This talk is about one target, the bAvd-like domain-containing protein from Chloroflexota, and one small binder.

Target sequence: MNESPVFTRTYDLLLWLIPQVQGFPRAYRFSLSERIQNIALDFQDQLIAAGKSRASQRQTHLRQADVRLEQLRLWMRFARDQKLISVPQYEHFARMVTETGNCLGGWIKDEMGSK

Starting binder: SNLSPEEEEAEVKAFDEANKAFVKKRDELFAAFKKEKGKDSPEEIVDEMLESPKFKKMMKEYAEVMKLGPEQQALIVKLVRMLILEAEAEKASQ

Co-folded model of the target and the binder:
Amino acid sequence: MNESPVFTRTYDLLLWLIPQVQGFPRAYRFSLSERIQNIALDFQDQLIAAGKSRASQRQTHLRQADVRLEQLRLWMRFARDQKLISVPQYEHFARMVTETGNCLGGWIKDEMGSK
Amino acid sequence: SNLSPEEEEAEVKAFDEANKAFVKKRDELFAAFKKEKGKDSPEEIVDEMLESPKFKKMMKEYAEVMKLGPEQQALIVKLVRMLILEAEAEKASQ
């Protein structure tokens, strides 16, 4: 299915991301690390819900997924600025999010232009 | 760390409990400020809360349990501000 790349890229993103943020110092695990993990999991949940929905409900889930991706960029940039992840780790994250975001953006555009 | 395995387990448990209590008190305090102030700007409300004696006391207590130095405390304050403003922005965009 054409939606397959966004789900595959999301799974790969989560598989890499979650262990990284779980490695944060304990002072940040229940605040920043937990927030990042929840955003990432909510992003996947919104994509799944979009795949199971149609019309306006699908568009709502896709917009929520887009919000979650923006939030993920914000918090991972914050983590880099606080030296909780390295610059190379952030660059790897950014590549994965850009690829995933391109797939999501294409899906959003298709839904807007459909019919 | 010079802690025994048993002391490390107790420390982790204390961190978990302190964090949960801090998050709960933080959200309750923000809600109280929001109710009291009648201002429209979440930025103004949260900044007033962060300067309040209640928040400073919460932060001092949290920092003692979590063993945070001044730089880490400043980071946590920035994190609190960003988390509250993110939640308020999500409510406004519904």

Every structure and every effect on binding here comes out of a computer model's view of the interface; nothing has been measured.

## Variant 1: L83I

The L83I variant is predicted to show weaker binding than the running best, which is still the starting design. Position 83 sits on the binder's fourth helix. Neither version is placed reliably on the target, so there are no contacts to explain the drop. The swap itself is subtle: both side chains are nonpolar and equal in size, but isoleucine branches closer to the backbone. The start stays as the running best.

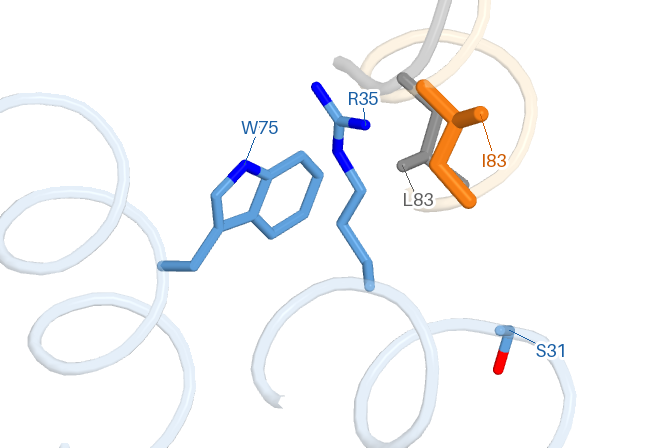
Close-up of L83I, with the old side chain in gray, the new one in orange and the target's Ser31, Arg35 and Trp75 in blue. Only one of the repeated predictions is pictured each time, with dashes for its possible hydrogen bonds; the text goes by what most predictions agree on, which may be fewer bonds.

## Variant 2: L75E

Introducing L75E into the binder is expected to lower its affinity for the target. Residue 75 is also on helix 4, and here a nonpolar leucine gives way to a negatively charged glutamate. Again the model settles on no dependable binding arrangement, before or after. One possible reason is that the charge is costly if this position faces a nonpolar surface. The start carries on.

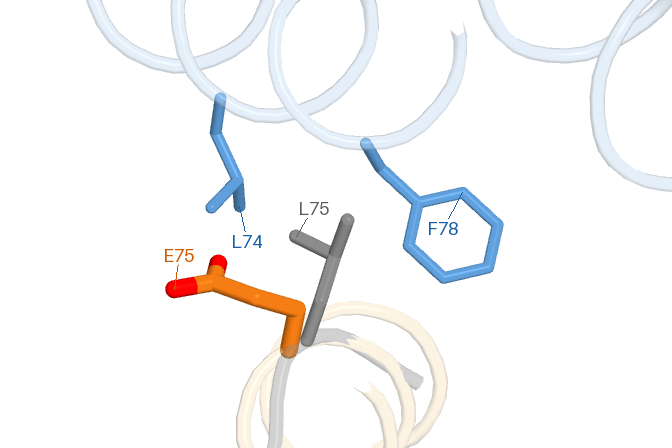
Close-up of L75E, with the old binder laid onto the new pose and the target's Leu74 and Phe78 drawn.

## Variant 3: L75M

The interaction made by the L75M variant is predicted to keep the strength of the running best, more or less. In the starting design, Leu75 has no reliable contacts to read. Met75 does: it rests against the target's Tyr28, Phe78 and Gln82. Methionine is nonpolar and flexible, so it can plausibly lie along aromatic rings, yet those contacts bring no predicted gain. The start remains the running best.

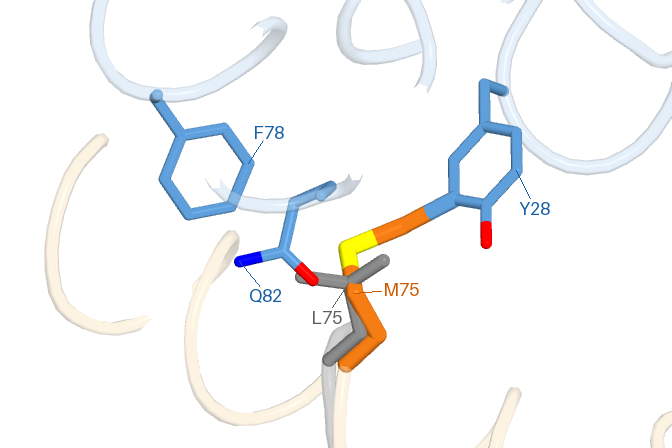
Close-up of L75M beside the target's Tyr28, Phe78 and Gln82.

## Variant 4: E86M

The E86M variant is expected to show weaker binding than the running best. Position 86 lies further along helix 4. The mutation removes a negative charge and puts in a long, nonpolar side chain. With no trustworthy pose on either side, the contacts cannot say why this is predicted to hurt; losing a charge that could pair with a target arginine is one possibility. The start is kept.

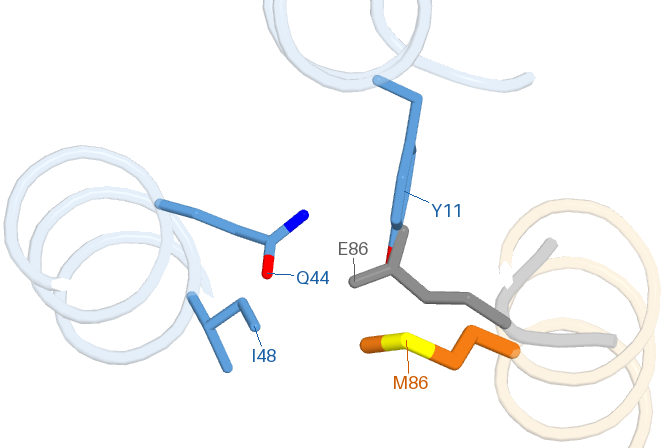
Close-up of E86M, with the old binder laid onto the new pose and the target's Tyr11, Gln44 and Ile48 drawn.

## Variant 5: L75H

Introducing L75H into the binder is predicted to lower its affinity for the target. We are back at position 75, this time with histidine, which is a ring but a polar one. No dependable placement appears before or after, so there is no contact-based explanation. As with glutamate, added polarity may be part of the problem. The start is still the running best.

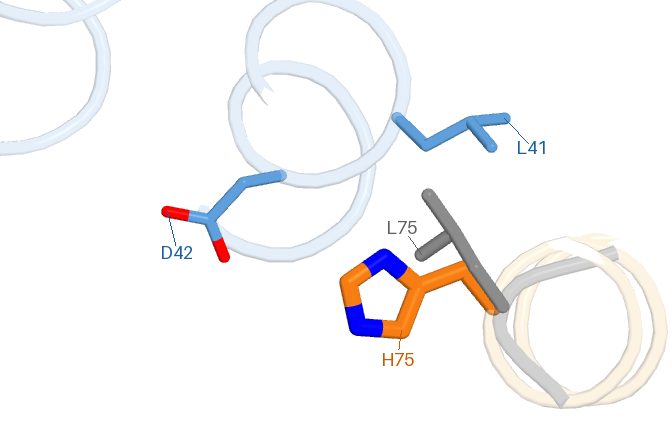
Close-up of L75H, with the old binder laid onto the new pose and the target's Leu41 and Asp42 drawn.

## Variant 6: N19H + M66L + L68V

The interaction made by the N19H + M66L + L68V variant is expected to lose strength against the running best. The three mutations are spread out: 19 on helix 1, 66 on helix 3, and 68 in a loop. Asparagine becomes a larger, polar ring, while the other two stay nonpolar with a change of shape. None has a reliable contact in either version, and because they arrive together, none can be blamed. The start stays.

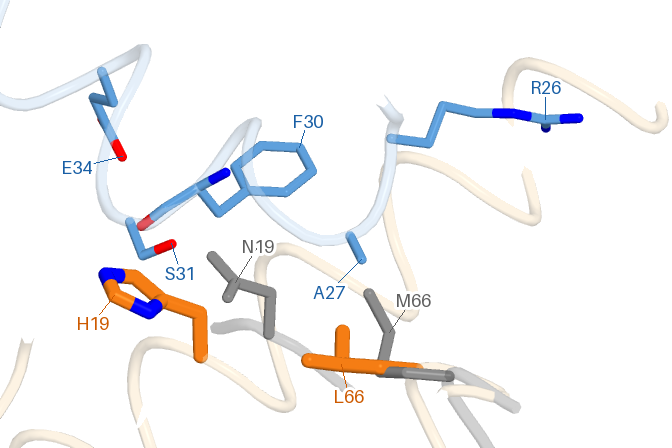
Close-up of N19H and M66L, with the target's Arg26, Ala27, Phe30, Ser31 and Glu34 drawn.

## Variant 7: E11P + V12A + L79V

The E11P + V12A + L79V variant is predicted to show weaker binding than the running best. Positions 11 and 12 are on helix 1, and 79 is on helix 4. Proline tends to disrupt a helix, while the other two mutations trim nonpolar side chains. Damage to helix 1 is a reasonable suspicion, but there are no dependable contacts to support it, and the mutations are not separated. The start carries on.

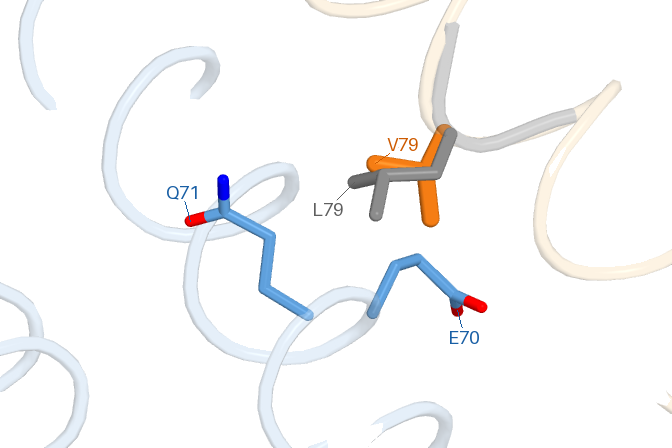
Close-up of L79V, with the old binder laid onto the new pose and the target's Glu70 and Gln71 drawn.

## Variant 8: L75G

Introducing L75G into the binder is predicted to raise its affinity for the target by a large margin. Position 75 has now been glutamate, methionine and histidine, and this time the side chain is removed altogether. The model now finds an arrangement it can read, with Gly75 making only light contact with the target's Tyr28, Phe78 and Gln82. The likely reason is size: all the other residues tried here are bulky, and glycine may let helix 4 sit closer to those target side chains. L75G becomes the running best.

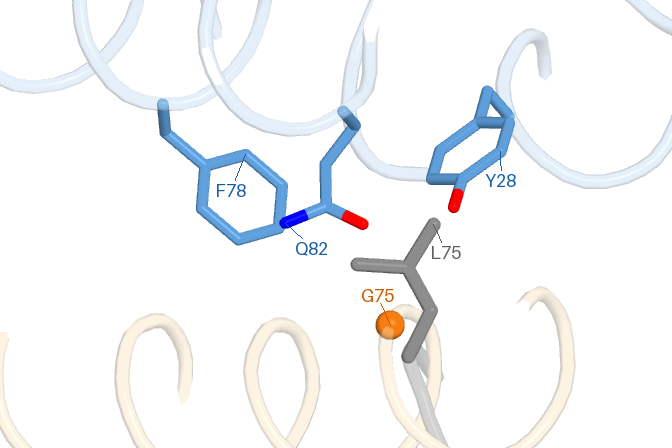
Close-up of L75G, with the target's Tyr28, Phe78 and Gln82 drawn.

## Variant 9: V12I + N19M + E86D

The interaction made by the V12I + N19M + E86D variant is predicted to lose strength against the running best. On helix 1, Ile12 presses more firmly on the target's Arg26 than Val12 does, and Met19 adds Arg26 and Ala27 to the Phe30 contact that Asn19 already has. On helix 4, Asp86 keeps the salt bridge with Arg35 but loses the hydrogen bond to Trp75, perhaps because aspartate is shorter. Leu79 also lets go of Trp75. More contact on helix 1 does not rescue the variant, and the cause cannot be pinned on one mutation. L75G stays.

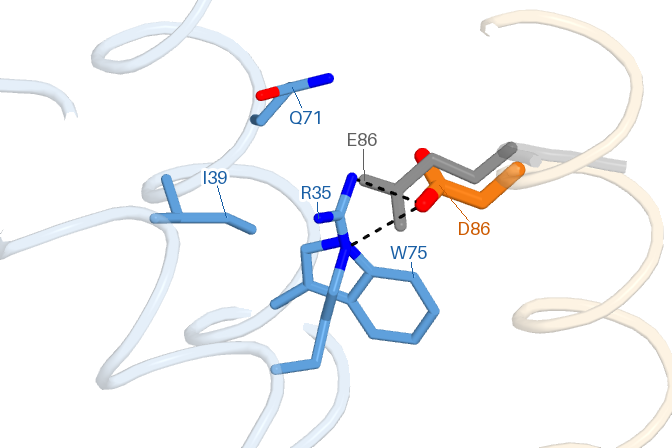
Close-up of E86D, with the target's Arg35, Ile39, Gln71 and Trp75 drawn.

## Variant 10: L79A

The L79A variant is expected to show weaker binding than the running best. Leu79, on helix 4, lies against four target residues: Tyr28, Leu32, Trp75 and Phe78. Ala79 keeps only Phe78. Binder residues Tyr62, Lys78 and Leu83 pick up contacts elsewhere, but they do not make up the predicted difference. The simplest inference is that, in this version of the binder, too much nonpolar surface is lost. L75G remains the running best.

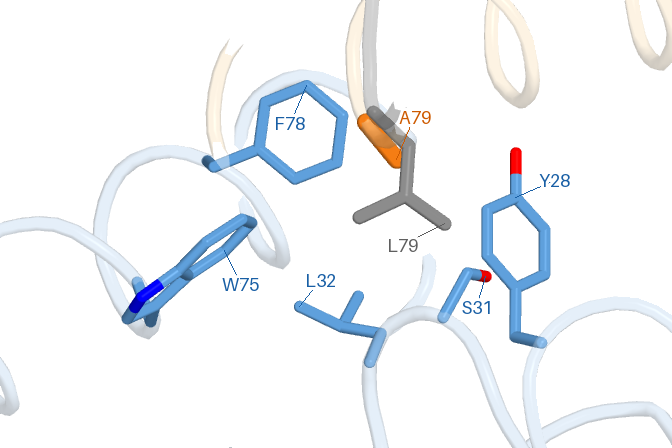
Close-up of L79A, with the target's Tyr28, Ser31, Leu32, Trp75 and Phe78 drawn.

## Variant 11: N19A

Introducing N19A into the binder is expected to raise its affinity for the target, and strongly. On helix 1, both Asn19 and Ala19 touch the target's Phe30, so the direct contact hardly changes. Around it, the binder's Asp16 gains a salt bridge with Arg29, and Tyr62 now packs against Ala27 and hydrogen-bonds to its backbone. Alanine is small and nonpolar, which plausibly suits a spot beside a phenylalanine better than polar asparagine. N19A joins L75G in the running best.

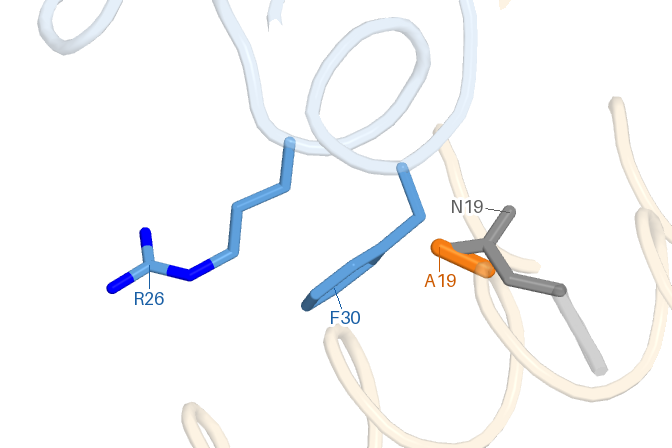
Close-up of N19A, with the target's Arg26 and Phe30 drawn.

## Variant 12: K20W + K78I + L79I

The interaction made by the K20W + K78I + L79I variant is predicted to lose a great deal of strength against the running best. Yet the contacts look almost untouched. Trp20 still meets Phe30, Ile78 still meets Phe78, and Ile79 holds the same four target residues as Leu79. The one listed loss is Tyr62 packing on Ala27. That seems too little to explain so large a drop, and the mutations are not separated. The running best is unchanged.

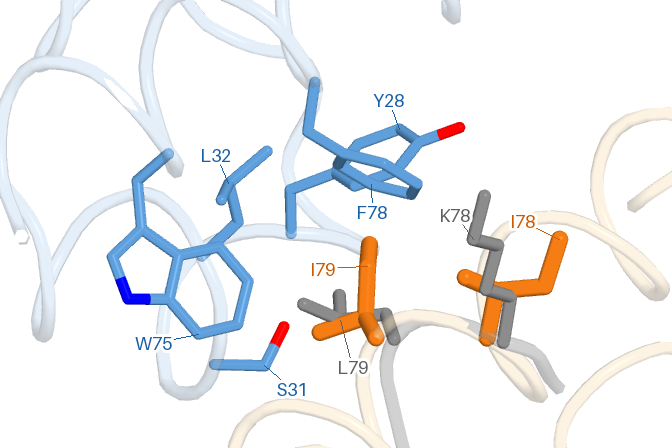
Close-up of L79I and K78I, with the target's Tyr28, Ser31, Leu32, Trp75 and Phe78 drawn.

## Variant 13: F15A + E51K + L79A

The F15A + E51K + L79A variant is predicted to show stronger binding than the running best. Ala15, on helix 1, still touches Arg26, and residue 51, on helix 2, has no lasting contact in either form. Ala79 gives up Leu32 and Trp75 but keeps Tyr28 and Phe78. Meanwhile the backbones of Gly75 and Ile76 each hydrogen-bond to Tyr28, and Ile76 packs on Ala27. Smaller side chains may allow that closer fit. L79A alone was predicted to hurt before N19A was in place, so its effect may depend on its surroundings; the credit here stays shared. All three mutations are carried forward.

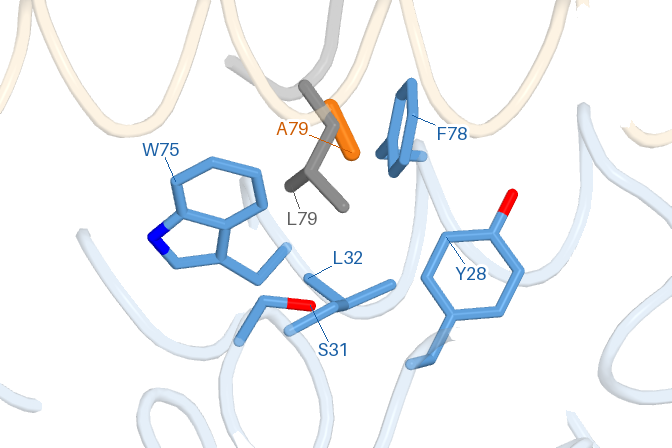
Close-up of L79A in this variant, with the target's Tyr28, Ser31, Leu32, Trp75 and Phe78 drawn.

## Variant 14: L68N

Introducing L68N into the binder is predicted to lower its affinity for the target sharply. Leu68 sits in a loop and packs on the target's Ala27. With asparagine there, the model no longer finds a dependable pose at all. Here a single mutation is isolated, and a fair inference is that a polar side chain is a poor replacement for a nonpolar one against alanine. The running best keeps Leu68.

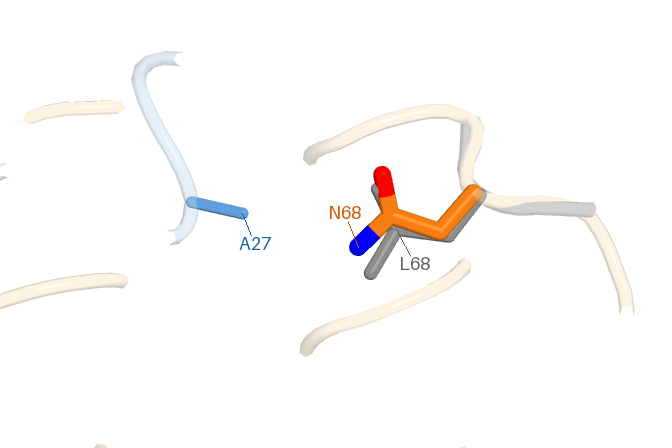
Close-up of L68N, with the variant laid onto the earlier design's pose and the target's Ala27 drawn.

## Variant 15: V23L + L68N + L83Y

The interaction made by the V23L + L68N + L83Y variant is expected to lose much of the running best's strength. Before the change, Val23 packs on Phe30, Leu68 on Ala27, and Leu83 on Ser31, Arg35 and Trp75. Afterwards, no reliable contact remains. L68N is predicted to do similar damage by itself, so it may be enough to account for this result; what V23L and L83Y contribute stays unknown. The running best does not move.

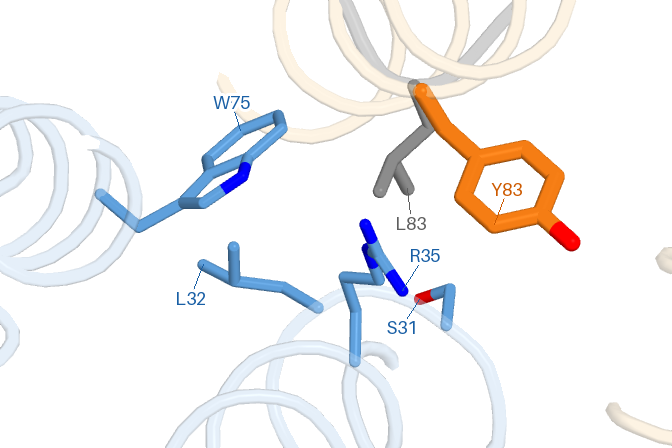
Close-up of L83Y, with the variant laid onto the earlier design's pose and the target's Ser31, Leu32, Arg35 and Trp75 drawn.

## Variant 16: K20R

The K20R variant is expected to show binding roughly on par with the running best. Lys20, on helix 1, lies against the target's Phe30, and Arg20 does the same. Both side chains are long and positively charged, so this is a conservative swap, and that probably explains the small effect. With no clear gain, lysine stays in the running best.

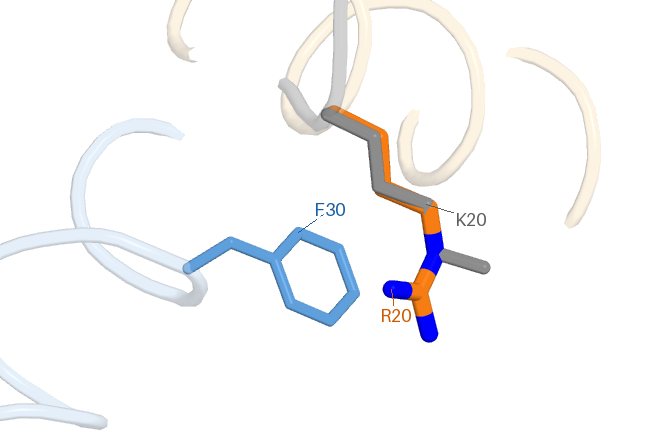
Close-up of K20R beside the target's Phe30.

## Variant 17: A10E + A19E + I76M

Introducing A10E + A19E + I76M into the binder is predicted to lower its affinity for the target by a wide margin. Glu19 actually gains contacts: hydrogen bonds to the backbone of Arg29, Phe30 and Ser31, and to Ser31's side chain. But the backbone hydrogen bonds from residues 75 and 76 to Tyr28 disappear, as do Val23's contact with Phe30 and Ala79's with Tyr28. Residue 10 touches nothing steadily in either form. The new polar contacts may come at the expense of the fit elsewhere, though the mutations are not separated. The running best stands.

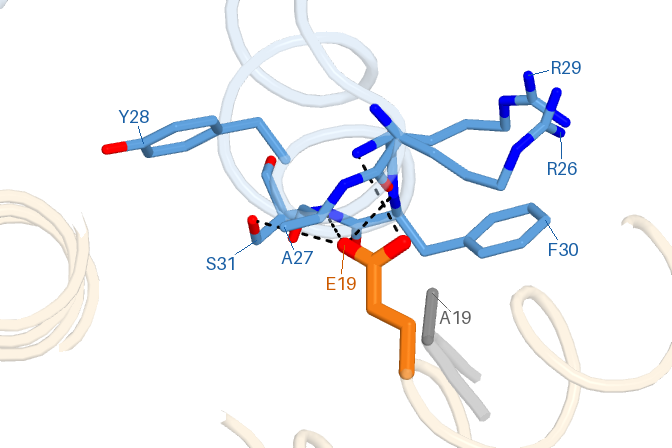
Close-up of A19E, with the target's Arg26, Ala27, Tyr28, Arg29, Phe30 and Ser31 drawn.

## Where we end up

The overall best is the variant 13 design, carrying F15A, N19A, E51K, L75G and L79A. It is predicted to bind far better than the start.

Final binder: SNLSPEEEEAEVKAADEAAKAFVKKRDELFAAFKKEKGKDSPEEIVDEMLKSPKFKKMMKEYAEVMKLGPEQQAGIVKAVRMLILEAEAEKASQ

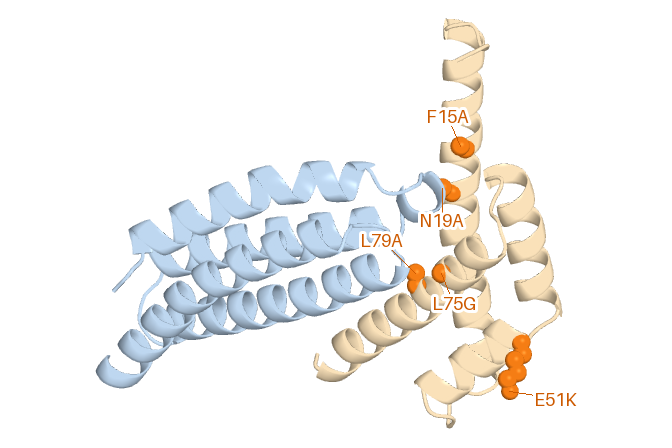
The whole final complex, with the target in pale blue, the binder in pale orange, and the side chains that differ from the start as orange spheres.

## What this target wants from a binder

The predictions favor a binder that lays helices 1 and 4 against the target's Arg26 to Arg35 stretch and its Gln71 to Phe78 helix, with helix 3 and the loop after it covering Ala27.

Position 75 calls for glycine: leucine, methionine, glutamate and histidine are all predicted to do less well, though they were compared only in the starting design. Position 19 favors small, nonpolar alanine over asparagine; histidine, methionine and glutamate appear there only in losing combinations. Position 68 wants leucine, since asparagine alone undoes the predicted binding. At position 20, lysine and arginine look interchangeable.

Position 79 depends on context. Alanine loses in one background and belongs to a winning combination in another. Leucine at 83 is the safer choice, as isoleucine is predicted to be worse in the starting design and tyrosine is untested alone.

The target's arginines call for acids. In the final model, Asp16 pairs with Arg26 and Arg29, while Glu86 and Glu90 pair with Arg35. Replacing Glu86 with methionine is predicted to hurt; Asp16 and Glu90 were never varied.

What to avoid, then, is bulk at 75, polarity at 68, and the assumption that more contacts must raise the predicted affinity. Met75 and Glu19 both gain contacts without any predicted benefit to their variants.